Minibinder substitutions against the VdcA GGDEF domain

A strand tyrosine, with another tyrosine and an arginine close by, marks the binding site on the GGDEF domain of the diguanylate cyclase VdcA from Vibrio cholerae serotype O1. All structures and binding effects here are predicted by computation rather than measured in a laboratory.

Target sequence: QQVSLIMLDIDHFKALNDNYGHLFGDQIIRAIAKRLQSLCRDGVTAYRYGGEEFALIAPHKSLRIARQFAESVRRSIEKLTVKDRRSGQSVGSITASFGVVEKIEGDSLESLIGRADGLLYEAKNLGRNRVMPL

Starting 67-residue minibinder: PIVTADAADVPDSISRAELERQLEELRRAGVDVRVGPDTITIDVVDDATAEASRQVFRLYLAFLLSA

The predicted pose of the binder on its target:
Amino acid sequence: QQVSLIMLDIDHFKALNDNYGHLFGDQIIRAIAKRLQSLCRDGVTAYRYGGEEFALIAPHKSLRIARQFAESVRRSIEKLTVKDRRSGQSVGSITASFGVVEKIEGDSLESLIGRADGLLYEAKNLGRNRVMPL
Amino acid sequence: PIVTADAADVPDSISRAELERQLEELRRAGVDVRVGPDTITIDVVDDATAEASRQVFRLYLAFLLSA
Repeated sequence: QQVSLIMLDIDHFKALNDNYGHLFGDQIIRAIAKRLQSLCRDGVTAYRYGGEEFALIAPHKSLRIARQFAESVRRSIEKLTVKDRRSGQSVGSITASFGVVEKIEGDSLESLIGRADGLLYEAKNLGRNRVMPL
Repeated sequence: PIVTADAADVPDSISRAELERQLEELRRAGVDVRVGPDTITIDVVDDATAEASRQVFRLYLAFLLSA
């Protein structure tokens, strides 16, 4: 039936690992995972999809509603404060980029994921820290 | 980037019975996954469960696309 998919990727994650080490990158992953888990409601579920990628499944949600939720997630991630334990200094804002789709007739598992991935790619190309589509 | 490692093991569609069977196999392997009448929850957890999380994501999405 009606299903929306949200895919997201942590912005500049390789640079975070390169600058602060993989233990810091793991800390970021855990913080984002916990934040997603706390924000999911109304049947929305969250998953770690890859090393720095997460996915949310939103059953019975239109594109518009799923996009609004993705925007609220984006703002919540942007507000996270993470410190480099070695120096005690704040690392600055962590952000993520998002691709949101609603299932259309004929979508397979791979076509739905591929469409969301395409929009995620666009979000990164347009400057990151944003939800696509507009 | 899109992870390619998990695509080969999940069909494009599955029944509720097959979904529940696959989730039970994951529970026996130690994955904390819960299934309700109209929803599935999994704890979004550390690196040790990342592959399982991706697998549940694909299984549940395939089920929803079949419904």

The binder's second helix lies across target Tyr47, Arg48 and Tyr49 and continues toward target Ile57 and Leu109. Each trial modifies the incumbent, the best design so far, and is compared with it. Substitutions carry forward only when the design ranks better.

In trial 1, Val3Ile/Ile40Val/Ser53Trp/Val56Leu ranks far worse. Binder Ser53, on the second helix, hydrogen-bonds to the backbone of target Arg48, whereas tryptophan only packs there and against Tyr47. The pose shifts and binder Arg54 loses its backbone bond to Arg48. New packing by binder Ile3 apparently cannot compensate.

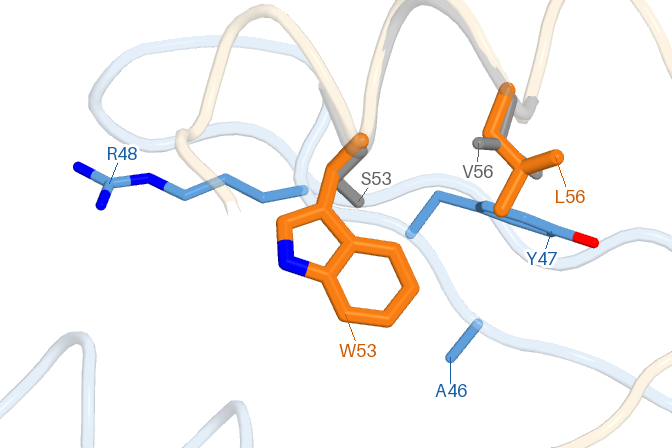
Ser53Trp and Val56Leu near target Tyr47 and Arg48, with old side chains gray, new ones orange and target residues blue. Each close-up shows one of several predicted models, with close polar atoms joined by dashes; the text goes by what most predictions agree on, which may be fewer bonds.

Trial 2 tests Pro1Met/Ser53Trp/Arg54Pro, and the predicted effect is negative. Binder positions 53 and 54 lose their hydrogen bonds to the target strand, and the pose moves again. Proline lacks a backbone NH and can distort a helix, so either helix substitution could be responsible.

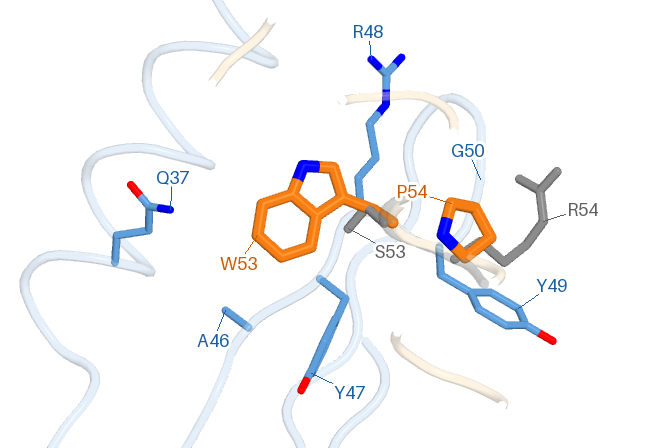
Ser53Trp and Arg54Pro beside target Tyr47, Arg48 and Tyr49.

Asp46Arg/Arg54Lys/Arg58Met, trial 3, is predicted to be harmless, ranking about the same. Binder Lys54 preserves the backbone bond to target Arg48. Further along the helix, Met58 gives up a salt bridge to target Glu110 but adds packing against Tyr49 and Ile113, possibly an even trade.

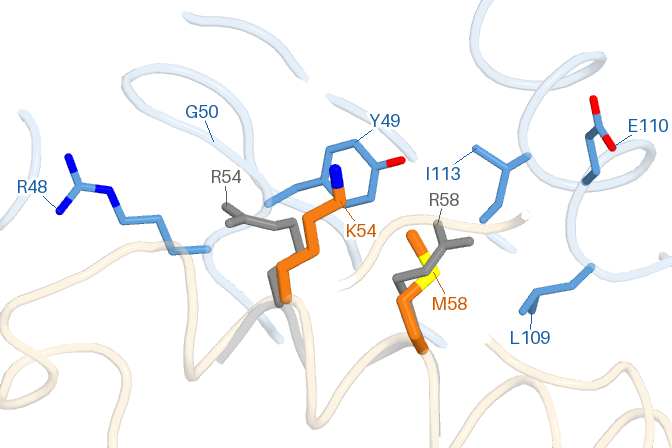
Arg58Met and Arg54Lys with target Arg48, Tyr49, Glu110 and Ile113.

Trial 4, Ala7Asn/Val44Lys/Asp46Trp/Ala62Tyr, leaves predicted binding essentially unchanged. Trp46, in a binder loop, spreads over target Arg30, Ala33, Lys34 and Gln37. However, the shifted pose puts binder Asp6 near target Glu110, and repulsion may offset the added packing.

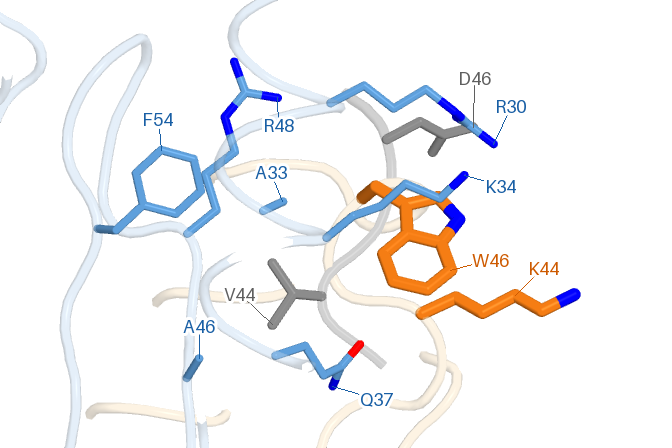
Asp46Trp and Val44Lys near target Arg30, Ala33, Lys34 and Gln37.

With Ile2Ser/Arg54Lys/Tyr60Ile, trial 5 ranks about level with the incumbent. Binder position 2 has no stable target contact either way. Isoleucine at helix position 60 rests against target Ile57 as tyrosine does, suggesting that this contact does not require a ring.

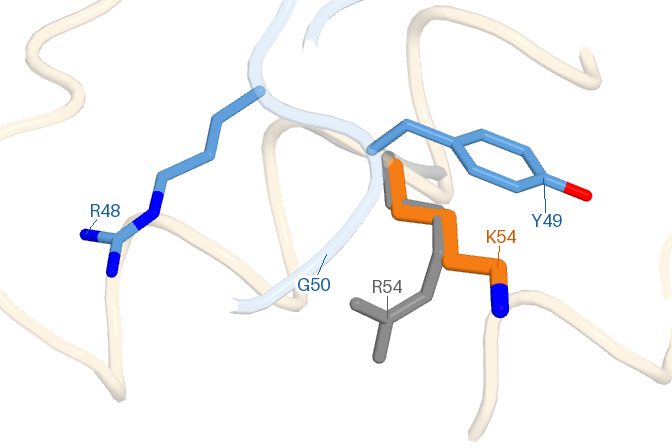
Arg54Lys beside target Arg48, Tyr49 and Gly50.

Trial 6 makes Ala50Gln/Arg54Lys, and predicted binding is stronger. Where binder Ala50 simply touches target Arg48, the longer, polar glutamine hydrogen-bonds to it and reaches target Gly50. The backbone of binder Ile40 also gains a bond to target Tyr47. Since Lys54 appears in earlier neutral trials, glutamine is the likelier contributor, though it is not tested alone. This design becomes the incumbent.

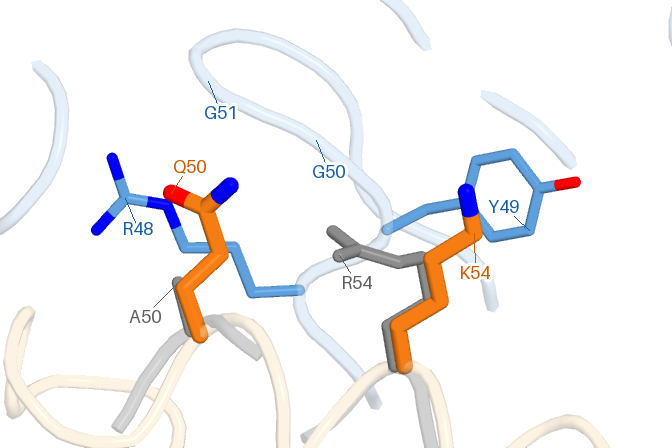
Ala50Gln and Arg54Lys against target Arg48, Tyr49 and Gly50.

Val44Phe/Phe57Ile in trial 7 is predicted to be harmful. Binder Phe57 projects from the helix among target Leu5, Tyr47, Tyr49, Ala55, Ile57 and Ile113. The smaller isoleucine no longer reaches target Leu5, Ile57 or Ile113. An underfilled hydrophobic pocket plausibly outweighs the broader packing of Phe44 on the binder's third strand.

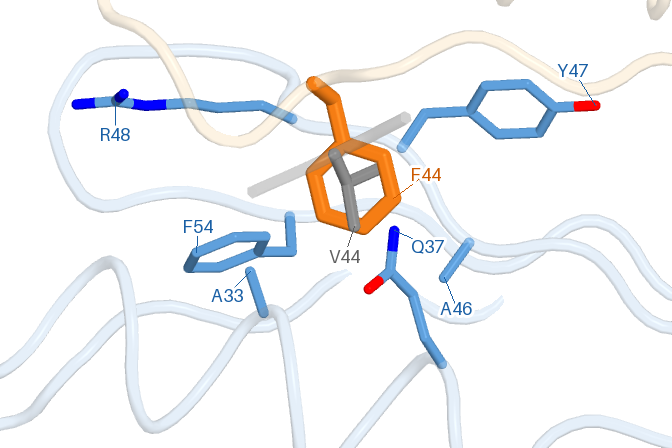
Val44Phe among target Ala33, Gln37, Tyr47 and Phe54.

For trial 8, Val10Ile/Ala67Gln, the predicted effect is neutral. Binder loop position 10 keeps its hydrophobic contact with target Leu109, and the terminal residue still only grazes target Gln1.

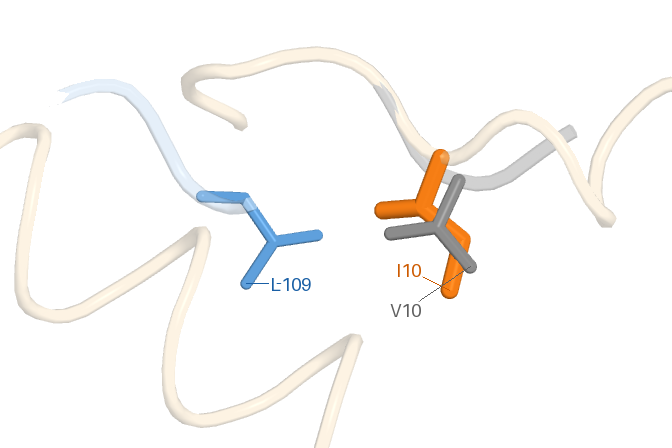
Val10Ile next to target Leu109.

Trial 9, Ile40His/Ser53Val/Lys54Asn/Tyr60Ile, is far less likely to bind, by the model. Binder position 40 exchanges its backbone bond to target Tyr47 for contact with Pro59. Val53 has no hydroxyl to offer target Arg48, and Asn54 bonds to the Tyr49 backbone instead of that of Arg48. Disrupted bonding along this target strand is a likely cause.

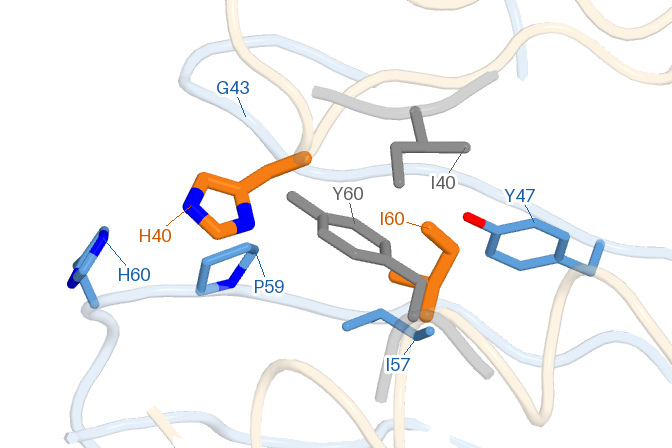
Ile40His and Tyr60Ile near target Tyr47, Ile57 and Pro59, with the old binder overlaid on the new pose.

In trial 10, Asp47Tyr/Val56Met ranks worse. Binder loop residue Asp47 forms a salt bridge with target Arg48, although it also lies near the like-charged Asp26. Tyrosine replaces these with packing and a backbone hydrogen bond, while binder Met56 stays against target Tyr47. The lost charge pair may matter, as may the lost backbone bond from binder Ile40.

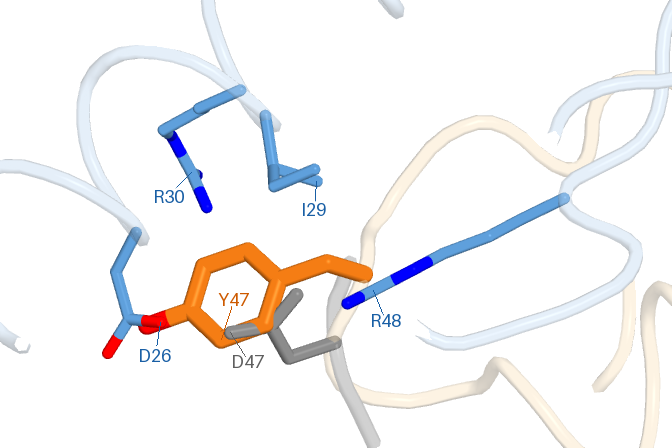
Asp47Tyr with target Asp26, Ile29 and Arg48.

Trial 11 introduces Asp43Thr/Asp47Gln/Arg58Ile/Leu65Gln, and predicted binding is weaker. The salt bridges from binder Asp47 and Arg58 to target Arg48 and Glu110 both disappear. Near the helix end, Gln65 gains hydrogen bonds to the target backbone around Ser108 but stops packing against Leu109. Such bonds compete with water and may not repay the losses.

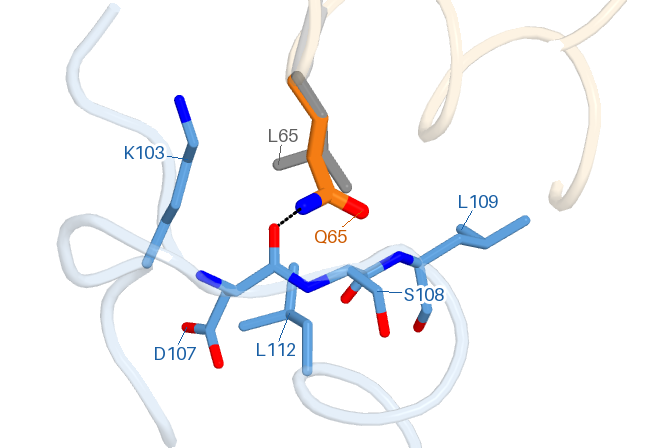
Leu65Gln beside target Lys103, Ser108, Leu109 and Leu112.

Asp43Arg/Arg58Leu, trial 12, makes little predicted difference. Binder position 43 remains at the margin, near target Gln37. Leu58 keeps contact with target Leu109 without bridging to Glu110, while binder Ala7 and Ala8 pick up contacts there. As in trial 3, that salt bridge looks replaceable.

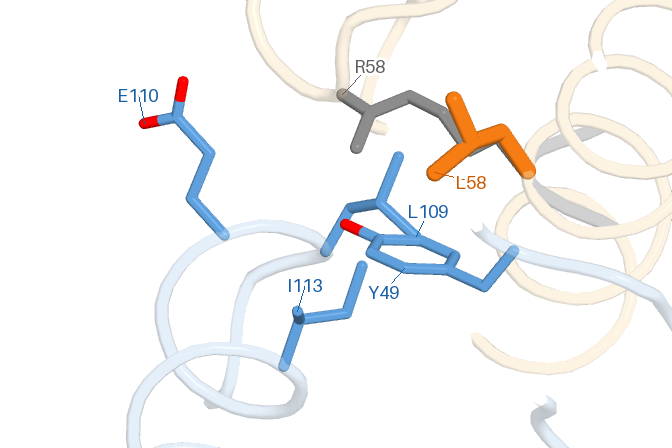
Arg58Leu near target Leu109, Glu110 and Ile113.

Trial 13 combines Asp12Leu/Lys54Glu, with a negative predicted effect. Binder Glu54 retains the backbone bond to target Arg48 and the packing against Tyr49, and loop position 12 loses only glancing contacts. These local changes do not clearly explain the result.

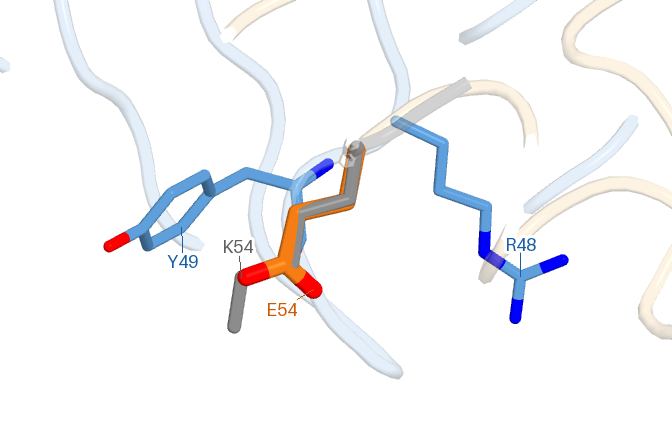
Lys54Glu beside target Arg48 and Tyr49.

In trial 14, Val45Thr/Gln50Ala/Lys54Arg ranks about the same. It reverses trial 6 and removes the glutamine's bond to target Arg48, while binder Thr45 stays against target Ala33 and Lys34. Either threonine compensates or that bond matters less than trial 6 suggests.

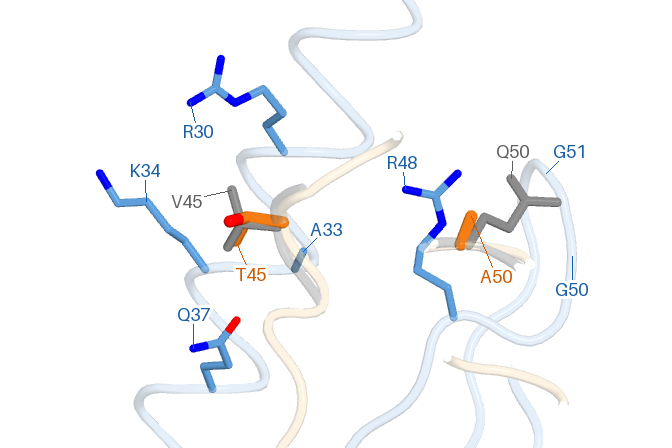
Val45Thr and Gln50Ala with target Ala33, Lys34, Arg48 and Gly50.

Glu24Arg/Val44Leu/Thr49Ser in trial 15 is predicted to be helpful. Binder Leu44 keeps valine's contacts with target Ala33, Gln37 and Tyr47 and adds Ala46, and the backbone at binder positions 44 and 45 now bonds to target Arg48. The other substituted residues have no lasting target contact, so the longer leucine is a plausible, unproven cause. All three substitutions enter the incumbent.

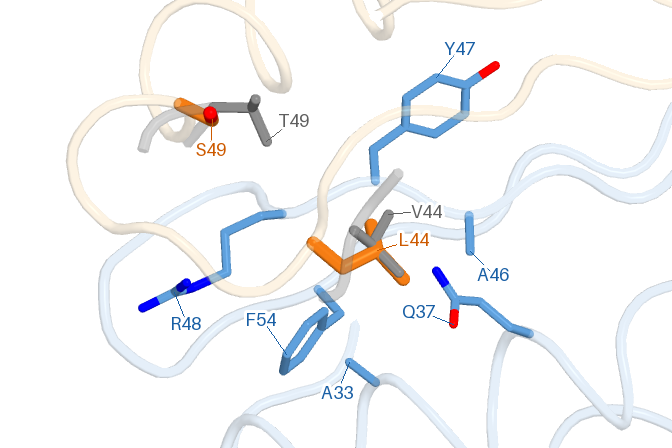
Val44Leu and Thr49Ser with target Ala33, Gln37, Ala46, Tyr47 and Arg48.

Trial 16, Ile42Leu/Val45Ser, is less likely to bind, by the model. Binder strand residue Leu42 engages target Gln37 and Tyr47 more closely. In the adjoining loop, Ser45 gains a hydrogen bond to target Arg30 but loses the backbone bond to Arg48, perhaps a poor exchange.

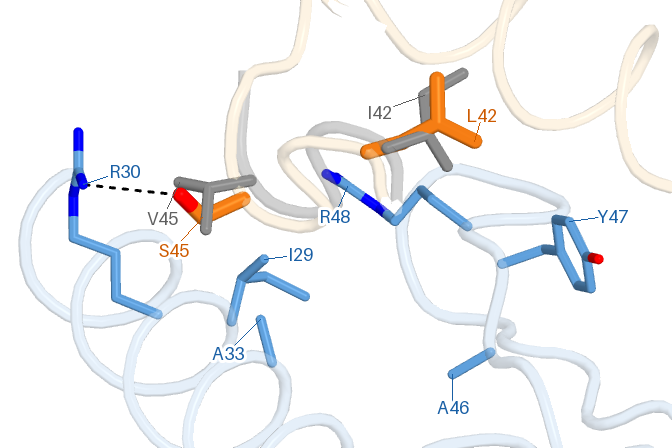
Val45Ser and Ile42Leu near target Arg30, Tyr47 and Arg48.

With Gln50Leu/Ser53Gln/Arg58Lys/Leu61Phe in trial 17, predicted binding is weaker. Binder Leu50 loses glutamine's bond to the target Gly51 backbone, and Lys58 misses target Glu110, although Gln53 preserves the bond to Arg48. The bulkier Phe61 reaches target Val3 and Leu5 but leaves Ile113. The cost cannot be assigned to any one substitution.

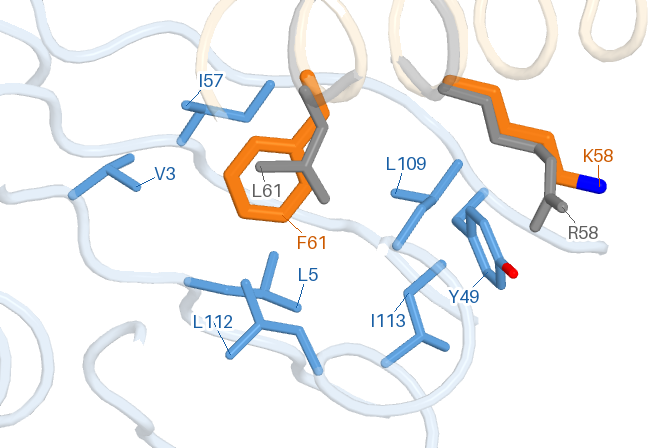
Leu61Phe and Arg58Lys among target Val3, Leu5, Leu109 and Ile113.

Trial 18 tests Ala5Leu/Asp12Pro/Ser13Asp/Ser66Ala, which ranks better and becomes the incumbent. None of the new residues holds a contact with the target. Elsewhere, binder Asp46 bonds to target Gln37 and binder Gln50 to the Tyr49 backbone, while Leu44 loses some packing. Proline might stiffen its loop and alanine stabilize the helix, but the contacts give no direct explanation.

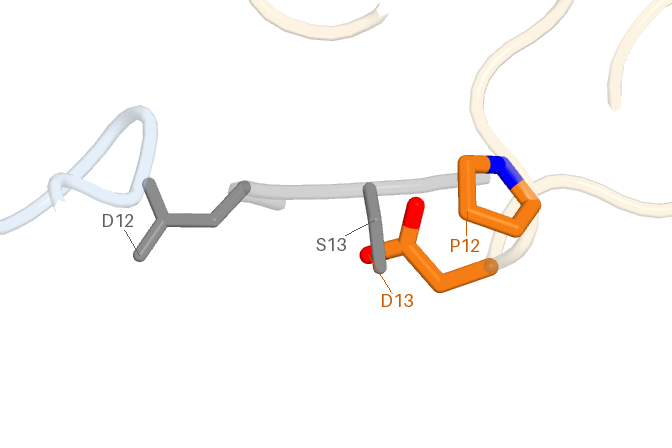
Asp12Pro and Ser13Asp, with the old binder overlaid on the new pose and no target residue near enough to show.

The trial 18 design is the best overall, combining the substitutions of trials 6, 15 and 18. It ranks far better than the start, and its interface is predicted with confidence.

Final sequence: PIVTLDAADVPPDISRAELERQLRELRRAGVDVRVGPDTITIDLVDDASQEASKQVFRLYLAFLLAA

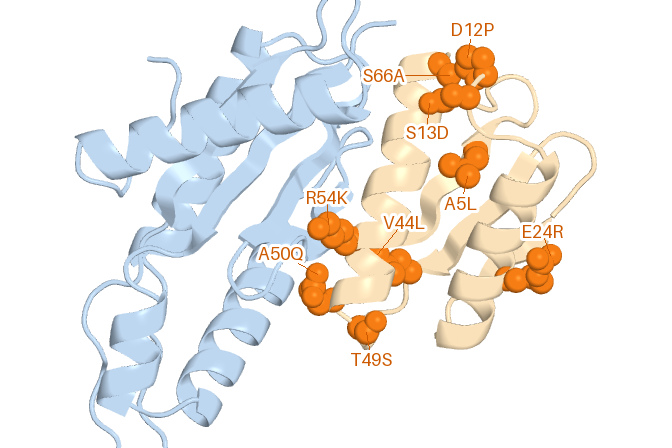
The final complex, with the target pale blue, the binder pale orange and side chains that differ from the start as orange spheres.

Against this target, the predictions favor a helix with a polar beginning and a hydrophobic face beyond it. Binder Phe57 fills the pocket by target Tyr47 and Tyr49, with Val56 alongside, while Leu61, Leu64 and Leu65 cover the surface around target Val3, Ile57 and Leu109. Along the target's Arg48 strand, they favor a small hydrogen-bonding residue at binder position 53, lysine or arginine at 54 and, less certainly, glutamine at 50, supported by leucine at 44. Positions 58 and 60 tolerate some aliphatic replacements.

The patterns to avoid, all inferred from combined substitutions, are tryptophan or valine at 53, proline, asparagine or glutamate at 54, a smaller side chain at 57, and loss of binder Asp47. Extra packing at the edges does not reliably improve predicted binding, particularly when central contacts are lost with it.